The starting design is a 93-residue helical minibinder that rests its first helix across the strands and adjoining loops of a bacterial DUF1579 domain-containing protein.

Target: MDWEVGSWTTQLRYLPEPLTGSTRWVEYRGASEVRALLGGRANLVELSVEGPSGKIEGLSLRLYNPKARQWTLNFANVRSGLLTSPVTGTFDEKGRGVFYCVDSVNDRTVLVRFLISEIRPNSVRFEQAFSADAGATWETNWIAVDSRR

Starting binder: SPEARRQAYEIMYKLQDLVKQLQERLQRIEDNGGGSEQSKRDRKEAKEILKEVREQLDELREKLEEVGVDPDEVIEMLFPGFDPDDIEREFFN

Modelled complex:
């Protein structure tokens, strides 16, 4: 994931009440700073965005498992001081990253999908979606578009 | 059915943890070269975990079929490239 290293402007749309029928999206803007660690076997994203609903400040630690040939993405919100459940996956032949886990959100067990797509030298797209029906349908709740500064 | 779906998610949660435990044991076996008393314990425990993983995968397939979802797609989403038969051959044969 060395391609991600550098400084980015981030535009984020977030759905705070997923799986409720809500369509109330909240917008944020700010920056992401990405550093390579451990010779490229890891990277760290520092996310800092702000909007009318407040700030989102967090870290995303990406760790490579060379035996499994897979990455884990581990997010921490600084308000909680806790890591979320990691999503695990790989990059396909087109260079898209597709990552999954199962997790509990608001006392509901869901499949989580995280997608890294539209990877270009100066732009990239990130999406998170949940499925409450074992993968039959998916509801997106996080869309970030980064532009290199 | 709603109950089969709930059961499928419970199994997915259990499998996520079991596969993590299995992979940690297998990594220790490789790191230690396989000849120590600790490596012999790790092999025994990994084999027991692998048996449980196979049983949970069989049950998960049944429940996913009941809810009309392709089990192979879901298992590949959560555990890409995970093959119990490959693990058996590499570590236990």
């Amino acid at each position: 994931m060395d391609w991600e290293v550098g400084s980015w402007t981030t535009q984020l749309r977030y759905l705070p009440e997923p799986l409720t029928g809500s369509t109330r999206w909240v917008e944020y803007r700010g920056a992401s700073e990405v550093r390579a660690l451990l010779g490229g076997r890891a990277n760290l994203v520092e996310l800092s965005v702000e909007g009318p609903s407040g700030k989102i400040e967090g870290l995303s630690l990406r760790l490579y498992n060379p035996k499994a040939r897979q990455w884990t993405l581990n997010f921490a919100n600084v308000r909680s001081g806790l890591l979320t459940s990691p999503v695990t996956g790989t990059f396909d032949e087109k260079g898209r990253g597709v990552f999954y886990c199962v997790d509990s959100v608001n006392d509901r067990t869901v499949l989580v999908r995280f997608l890294i797509s539209e990877i270009r030298p100066n732009s990239v797209r990130f999406e998170q979606a949940f499925s409450a029906d074992a993968g039959a349908t998916w509801e997106t709740n996080w869309i970030a578009v980064d532009s290199r500064r | 059915s709603p109950e089969a779906r709930r059961q499928a998610y419970e199994i997915m949660y259990k499998l996520q943890d079991l596969v993590k435990q299995l992979q940690e044991r297998l990594q220790r076996i490789e790191d230690n070269g396989g000849g120590s008393e600790q490596s012999k314990r790790d092999r025994k425990e990994a084999k027991e975990i692998l048996k449980e993983v196979r049983e949970q995968l069989d049950e998960l397939r049944e429940k996913l079929e009941e809810v009309g979802v392709d089990p192979d797609e879901v298992i590949e989403m959560l555990f890409p490239g995970f093959d119990p038969d490959d693990i058996e051959r590499e570590f236990f044969n």

On helix 1, binder Tyr9, Met12, Tyr13 and Gln16 gather around target Val102. Helix 3 lies against target Tyr100, Cys101 and Leu111, while binder Glu30 and Glu90 form salt bridges with target Lys67. All structures and binding effects here are computed, not measured. Every change is in the binder.

## Round 1: positions 27, 30, 80, 90

In p.Gln27Asp + p.Glu30Met + p.Pro80Tyr + p.Glu90Asp, three of the replaced residues sit by target Lys67, and Pro80's backbone hydrogen-bonds to target Gln70. Predicted affinity is much lower. Binder Asp27 and Asp31 take over the salt bridges, but Tyr80 loses the backbone bond, which may be part of the cost.

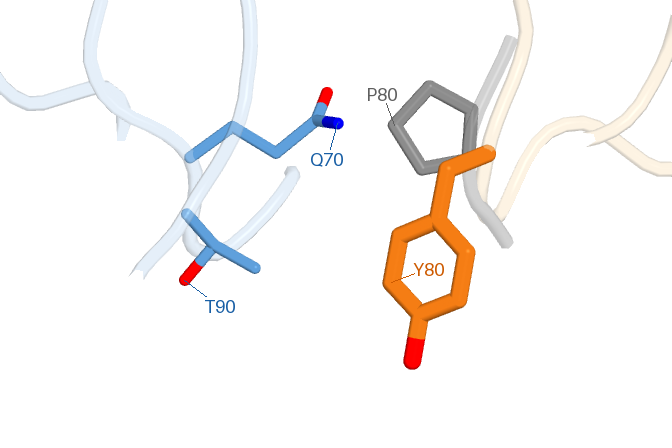
p.Pro80Tyr near target Gln70 and Thr90, with the old side chain gray, the new orange and target residues blue. In every panel, a dashed line is a polar contact in that particular model; a bond that most other predictions lack is treated as absent in the text.

## Round 2: positions 5, 16

Next is p.Arg5Trp + p.Gln16Thr. Arg5 leans on target Asp133, and Gln16 hydrogen-bonds to target Val102's backbone. The modelled interaction gets much weaker, leaving no reliable pose. Threonine may be too short for that bond, though the tryptophan could also matter.

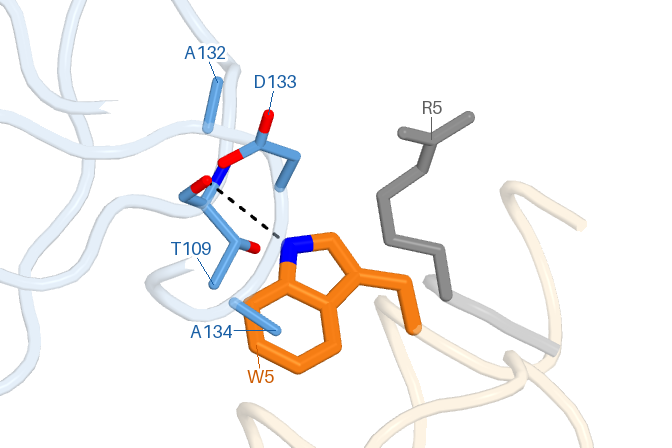
p.Arg5Trp near target Asp133 and Ala134.

## Round 3: positions 9, 47

With p.Tyr9Arg + p.Lys47Leu, the binder gives up a ring lodged among target Val102, Thr109, Val110, Leu111, Ala132 and Ala134, plus a lysine without lasting contacts. It is expected to be a much weaker binder and cannot be placed confidently. Charged arginine probably suits this largely nonpolar pocket poorly.

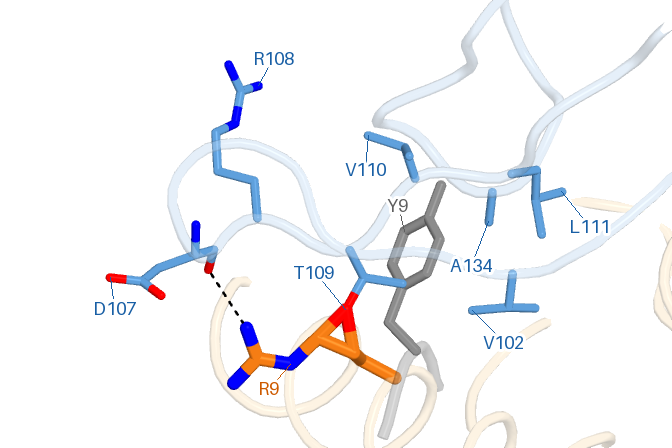
p.Tyr9Arg near target Val102, Thr109 and Leu111.

## Round 4: positions 9, 16

The pair p.Tyr9Leu + p.Gln16Leu replaces the same ring and the glutamine bonded to target Val102. Predicted affinity is far lower, and the pose is uncertain. Leucine offers neither a flat ring nor a hydrogen-bonding side chain, so either change could be responsible.

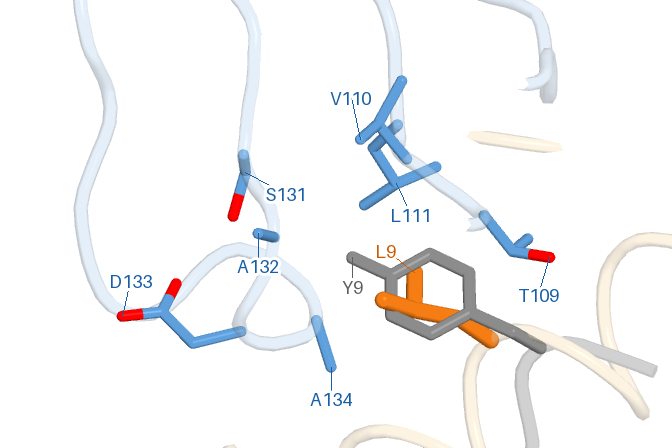
p.Tyr9Leu near target Thr109, Leu111 and Ala132.

## Round 5: positions 9, 13, 16, 78

Here p.Tyr9His + p.Tyr13Val + p.Gln16Ile + p.Leu78Trp alters three residues touching target Val102 and a leucine against target Cys101 and Leu111. The modelled interaction gets far weaker. Without a dependable pose, the cause cannot be narrowed down.

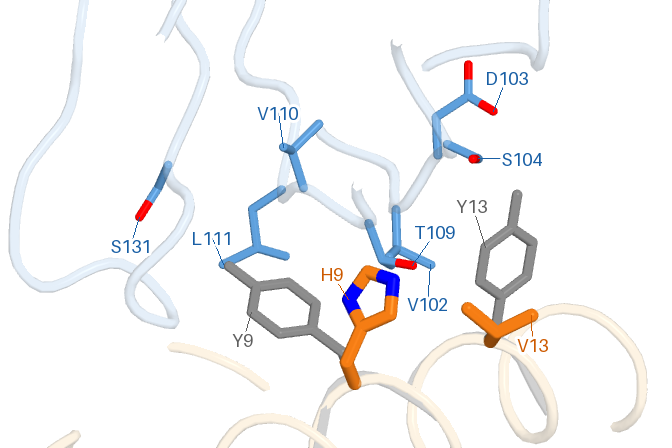
p.Tyr9His + p.Tyr13Val overlaid on the earlier pose, near target Val102, Ser104 and Thr109.

## Round 6: positions 9, 13, 73, 77

The changes are p.Tyr9Phe + p.Tyr13Phe + p.Glu73Lys + p.Met77Glu. Tyr9 hydrogen-bonds to the target backbone at Ser131 and Ala134, and Tyr13 at Ser104. Met77 touches target Tyr100, while Glu73 has no steady partner.

Predicted affinity is about the same, so the start remains the running best. Both rings keep their packing without those bonds, and Glu77 hydrogen-bonds to target Tyr100. The binder's two hydroxyls appear dispensable.

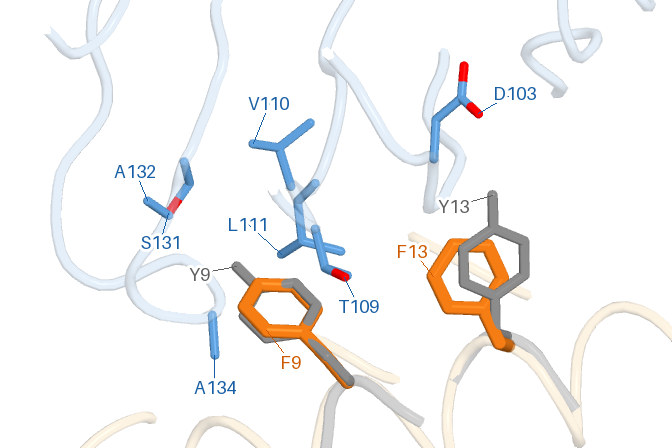
p.Tyr9Phe + p.Tyr13Phe near target Asp103, Thr109 and Leu111.

## Round 7: positions 78, 91

In p.Leu78Phe + p.Phe91Leu, the outgoing leucine rests on target Cys101 and Leu111, and the outgoing phenylalanine grazes target Lys67. This is expected to be a much weaker binder. Phe78 additionally reaches target Tyr100 and Val102, but binder Tyr9 loses target Val110 and its bond to Ser131. The added bulk may unsettle helix 1.

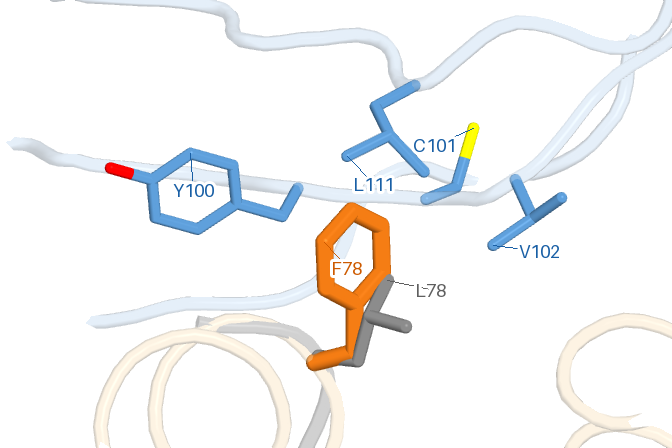
p.Leu78Phe near target Tyr100, Cys101, Val102 and Leu111.

## Round 8: positions 16, 80

Both residues replaced by p.Gln16Glu + p.Pro80Leu make hydrogen bonds, to target Val102 and Gln70 respectively. Predicted affinity drops sharply, with no trustworthy pose. Glutamate lacks glutamine's hydrogen-bond donor and leucine lacks proline's rigidity, and either loss could matter.

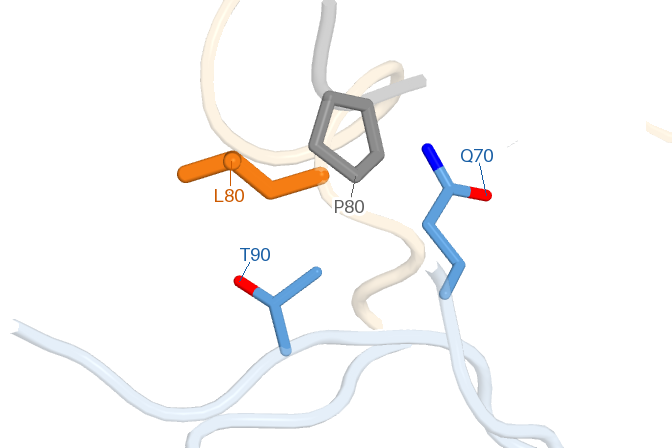
p.Pro80Leu overlaid on the earlier pose, near target Gln70 and Thr90.

## Round 9: positions 78, 91

Now p.Leu78Phe + p.Phe91Gln revisits the leucine on target Cys101 and Leu111 and the ring near target Lys67. The modelled interaction gets much weaker, and placement is uncertain. Phe78 is a plausible culprit, but both rounds containing it also remove Phe91.

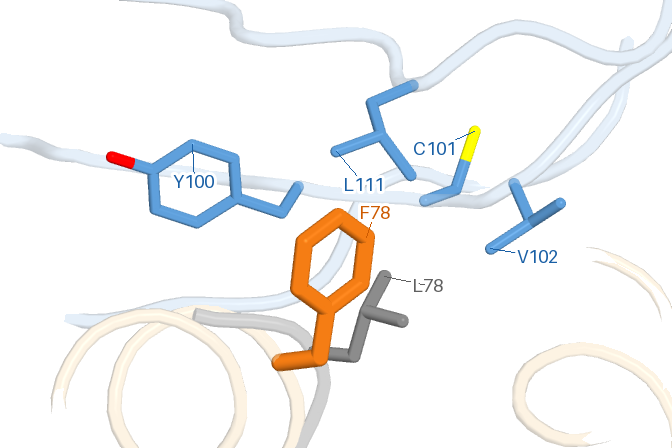
p.Leu78Phe beside target Cys101 and Leu111.

## Round 10: positions 9, 13

On its own, p.Tyr9Phe + p.Tyr13Phe removes the hydroxyls from the rings bonded to target Ser131, Ala134 and Ser104. Predicted affinity is higher, making this the running best.

Both rings keep their packing partners, and binder Val69 gains target Ala136. A buried hydroxyl must shed water, and these may not have repaid that cost. The comparison also suggests that p.Glu73Lys + p.Met77Glu cancelled the benefit in round 6.

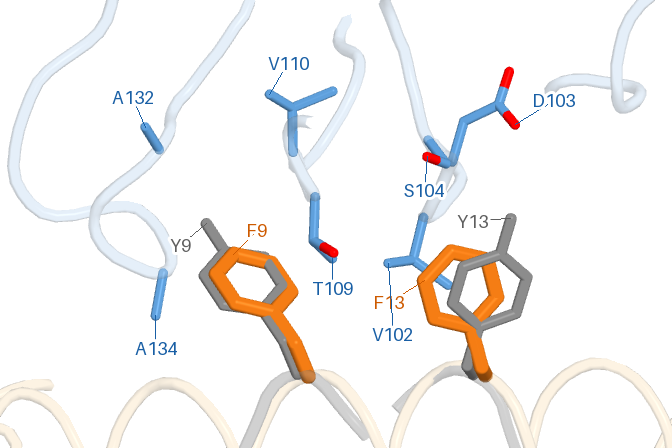
p.Tyr9Phe + p.Tyr13Phe near target Val102, Ser104 and Thr109.

## Round 11: positions 9, 13, 74, 80

Building on that design, p.Phe9Leu + p.Phe13Lys + p.Val74Ile + p.Pro80Glu replaces both rings on target Val102, a valine skimming target Ala134 and the proline bonded to target Gln70. A much weaker binder is expected. Lys13 hydrogen-bonds to target Ser104, but binder Leu9 and Met12 no longer sit against Val102, and the Gln70 bond disappears. New polar contacts seemingly cannot compensate.

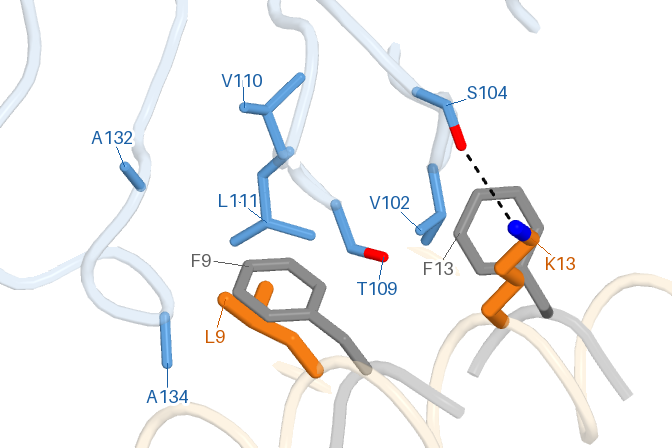
p.Phe9Leu + p.Phe13Lys near target Val102, Ser104 and Leu111.

## Round 12: positions 5, 23, 30, 81

This round makes p.Arg5Leu + p.Gln23Trp + p.Glu30Asp + p.Gly81Asn. Arg5 touches target Asp133, Glu30 pairs with target Lys67, and the other two lack steady contacts. The modelled interaction gets stronger, and all four join the running best.

Leu5 covers target Asp133 and Ala134, Trp23 lies against target Lys67 and Ala68, Asp30 keeps the salt bridge, and Asn81 brushes target Arg69 and Thr90. Binder Glu90 loses its bridge and Phe9 its contact with target Ala134. Extra nonpolar coverage of both target loops probably outweighs this, though no single change is isolated.

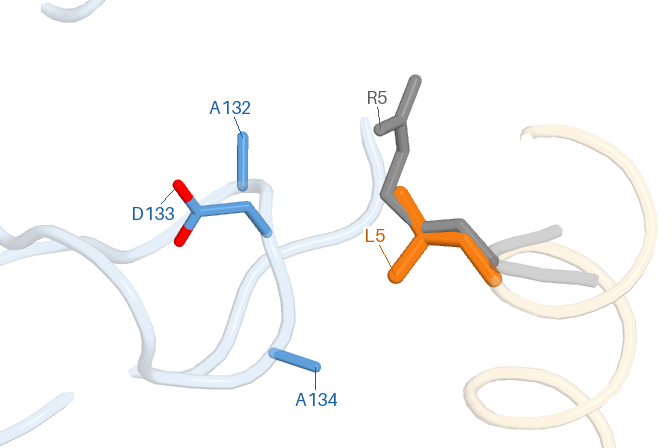
p.Arg5Leu near target Ala132, Asp133 and Ala134.

## Round 13: positions 77, 80

With p.Met77Trp + p.Pro80Gln, the residues against target Tyr100 and Gln70 are exchanged for larger ones. Predicted affinity is far lower, and no convincing pose emerges. Tryptophan may crowd the surface, or the binder's loop may need proline's constraint.

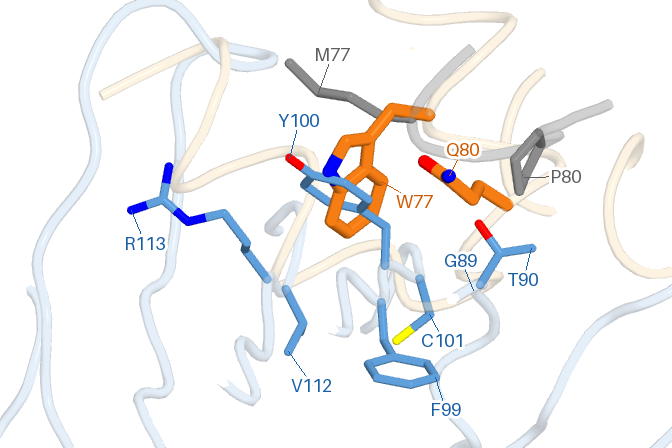
p.Met77Trp + p.Pro80Gln overlaid on the earlier pose, near target Thr90 and Tyr100.

## Round 14: positions 12, 13

Both residues replaced in p.Met12Leu + p.Phe13His touch target Val102, with Phe13 also on Asp103 and Thr109. The modelled interaction gets weaker. Leu12 makes only glancing contact, His13 misses Thr109, and binder Phe9 loses Val102. Looser packing around that valine is the likely reason.

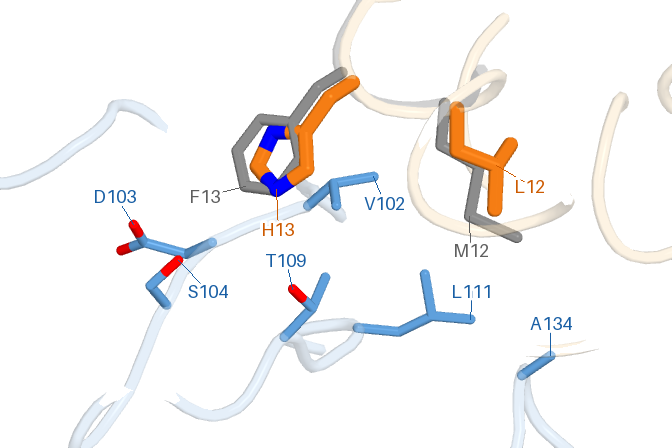
p.Met12Leu + p.Phe13His near target Val102, Asp103 and Thr109.

## Round 15: positions 4, 59

Neither residue replaced by p.Ala4Val + p.Glu59Gln steadily touches the target. Predicted affinity is essentially unchanged, and the running best stays. The new side chains also lie outside the interface, which probably explains it.

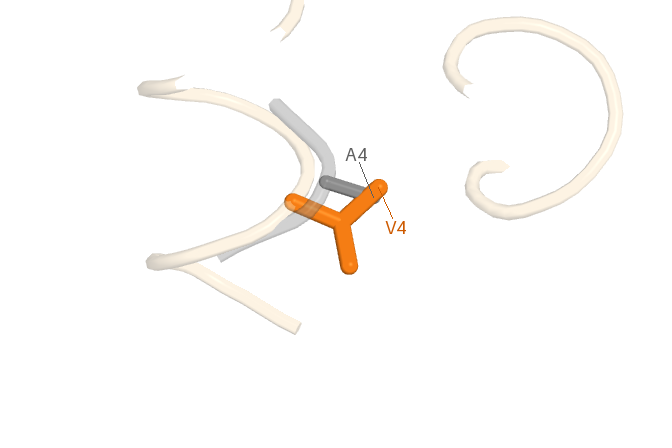
p.Ala4Val, with no target residue close enough to draw.

## Round 16: positions 9, 13

In p.Phe9Ile + p.Phe13Met, the rings sharing target Val102 and Thr109 become nonaromatic. This is expected to be a weaker binder. Ile9 retains only Thr109, and Met13 loses target Asp103. Shape apparently matters here as well as hydrophobicity.

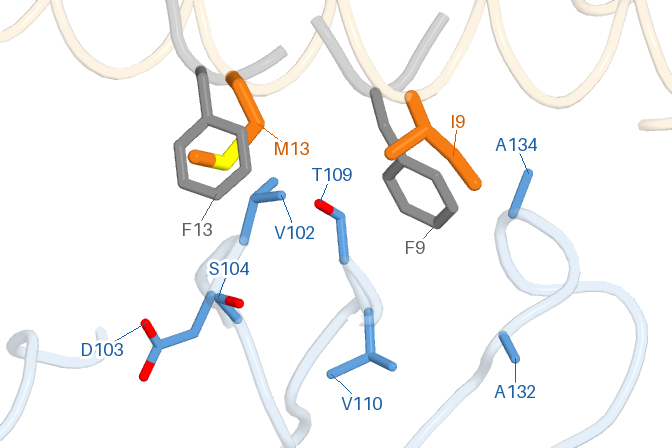
p.Phe9Ile + p.Phe13Met near target Val102, Asp103 and Thr109.

## Round 17: positions 5, 12, 74, 81

The changes are p.Leu5Gln + p.Met12Phe + p.Val74Phe + p.Asn81Glu. Leu5 covers target Asp133 and Ala134, Met12 meets target Val102, and the others touch only lightly. Predicted affinity is much lower.

Phe74 reaches target Leu111 and Glu81 bridges to target Arg69, but Gln5 makes little contact. Binder Phe9 loses target Val110 and Ala132, and Phe13 loses target Asp103. The added rings may displace the existing pair.

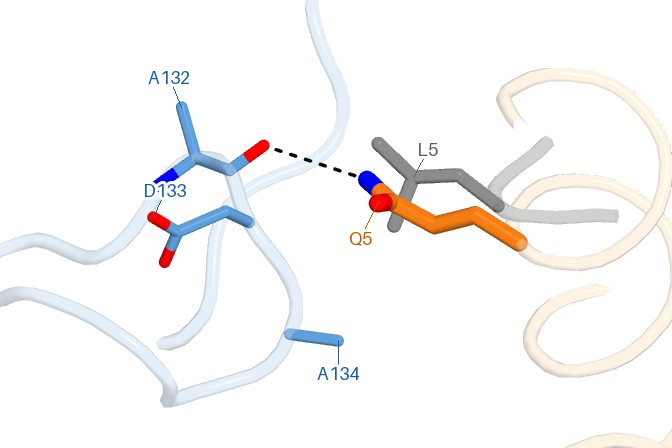
p.Leu5Gln near target Ala132, Asp133 and Ala134.

## The best design and what the target wants

The best design comes from round 12 and carries p.Arg5Leu + p.Tyr9Phe + p.Tyr13Phe + p.Gln23Trp + p.Glu30Asp + p.Gly81Asn. Its predicted affinity is much higher than the start's, and its interface is modelled with confidence.

Final binder: SPEALRQAFEIMFKLQDLVKQLWERLQRIDDNGGGSEQSKRDRKEAKEILKEVREQLDELREKLEEVGVDPDEVIEMLFPNFDPDDIEREFFN

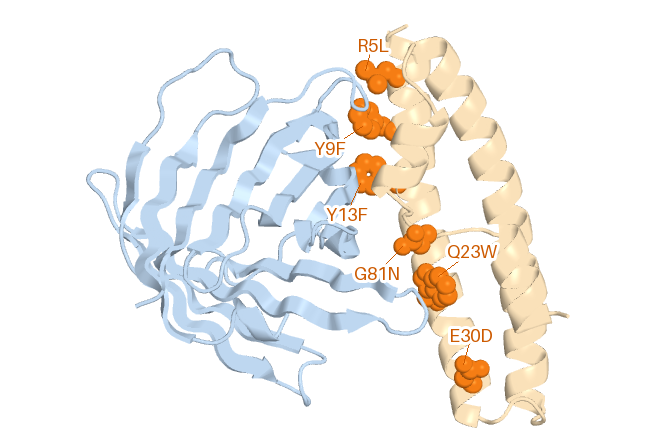
The final complex, with the target pale blue, the binder pale orange and side chains that differ from the start as orange spheres.

The predictions favor phenylalanines at binder positions 9 and 13, covering the target patch around Val102, Thr109 and Leu111. Beside them, they favor keeping flexible Met12, hydrogen-bonding Gln16, nonpolar Met77 and Leu78, and Pro80 with its backbone bond to target Gln70. At the edges, the preferred combination puts leucine at 5 against target Asp133 and Ala134, with tryptophan at 23, an acid at 30 and the original Phe91 around target Lys67.

They disfavor charged or aliphatic replacements for the two central rings, added bulk at binder positions 12, 74, 77 or 78, and loss of Gln16 or Pro80. These changes all come in combinations, so each warning is an inference. Across the rounds, preserving the packing around target Val102 appears to matter more for predicted affinity than adding a salt bridge or hydrogen bond.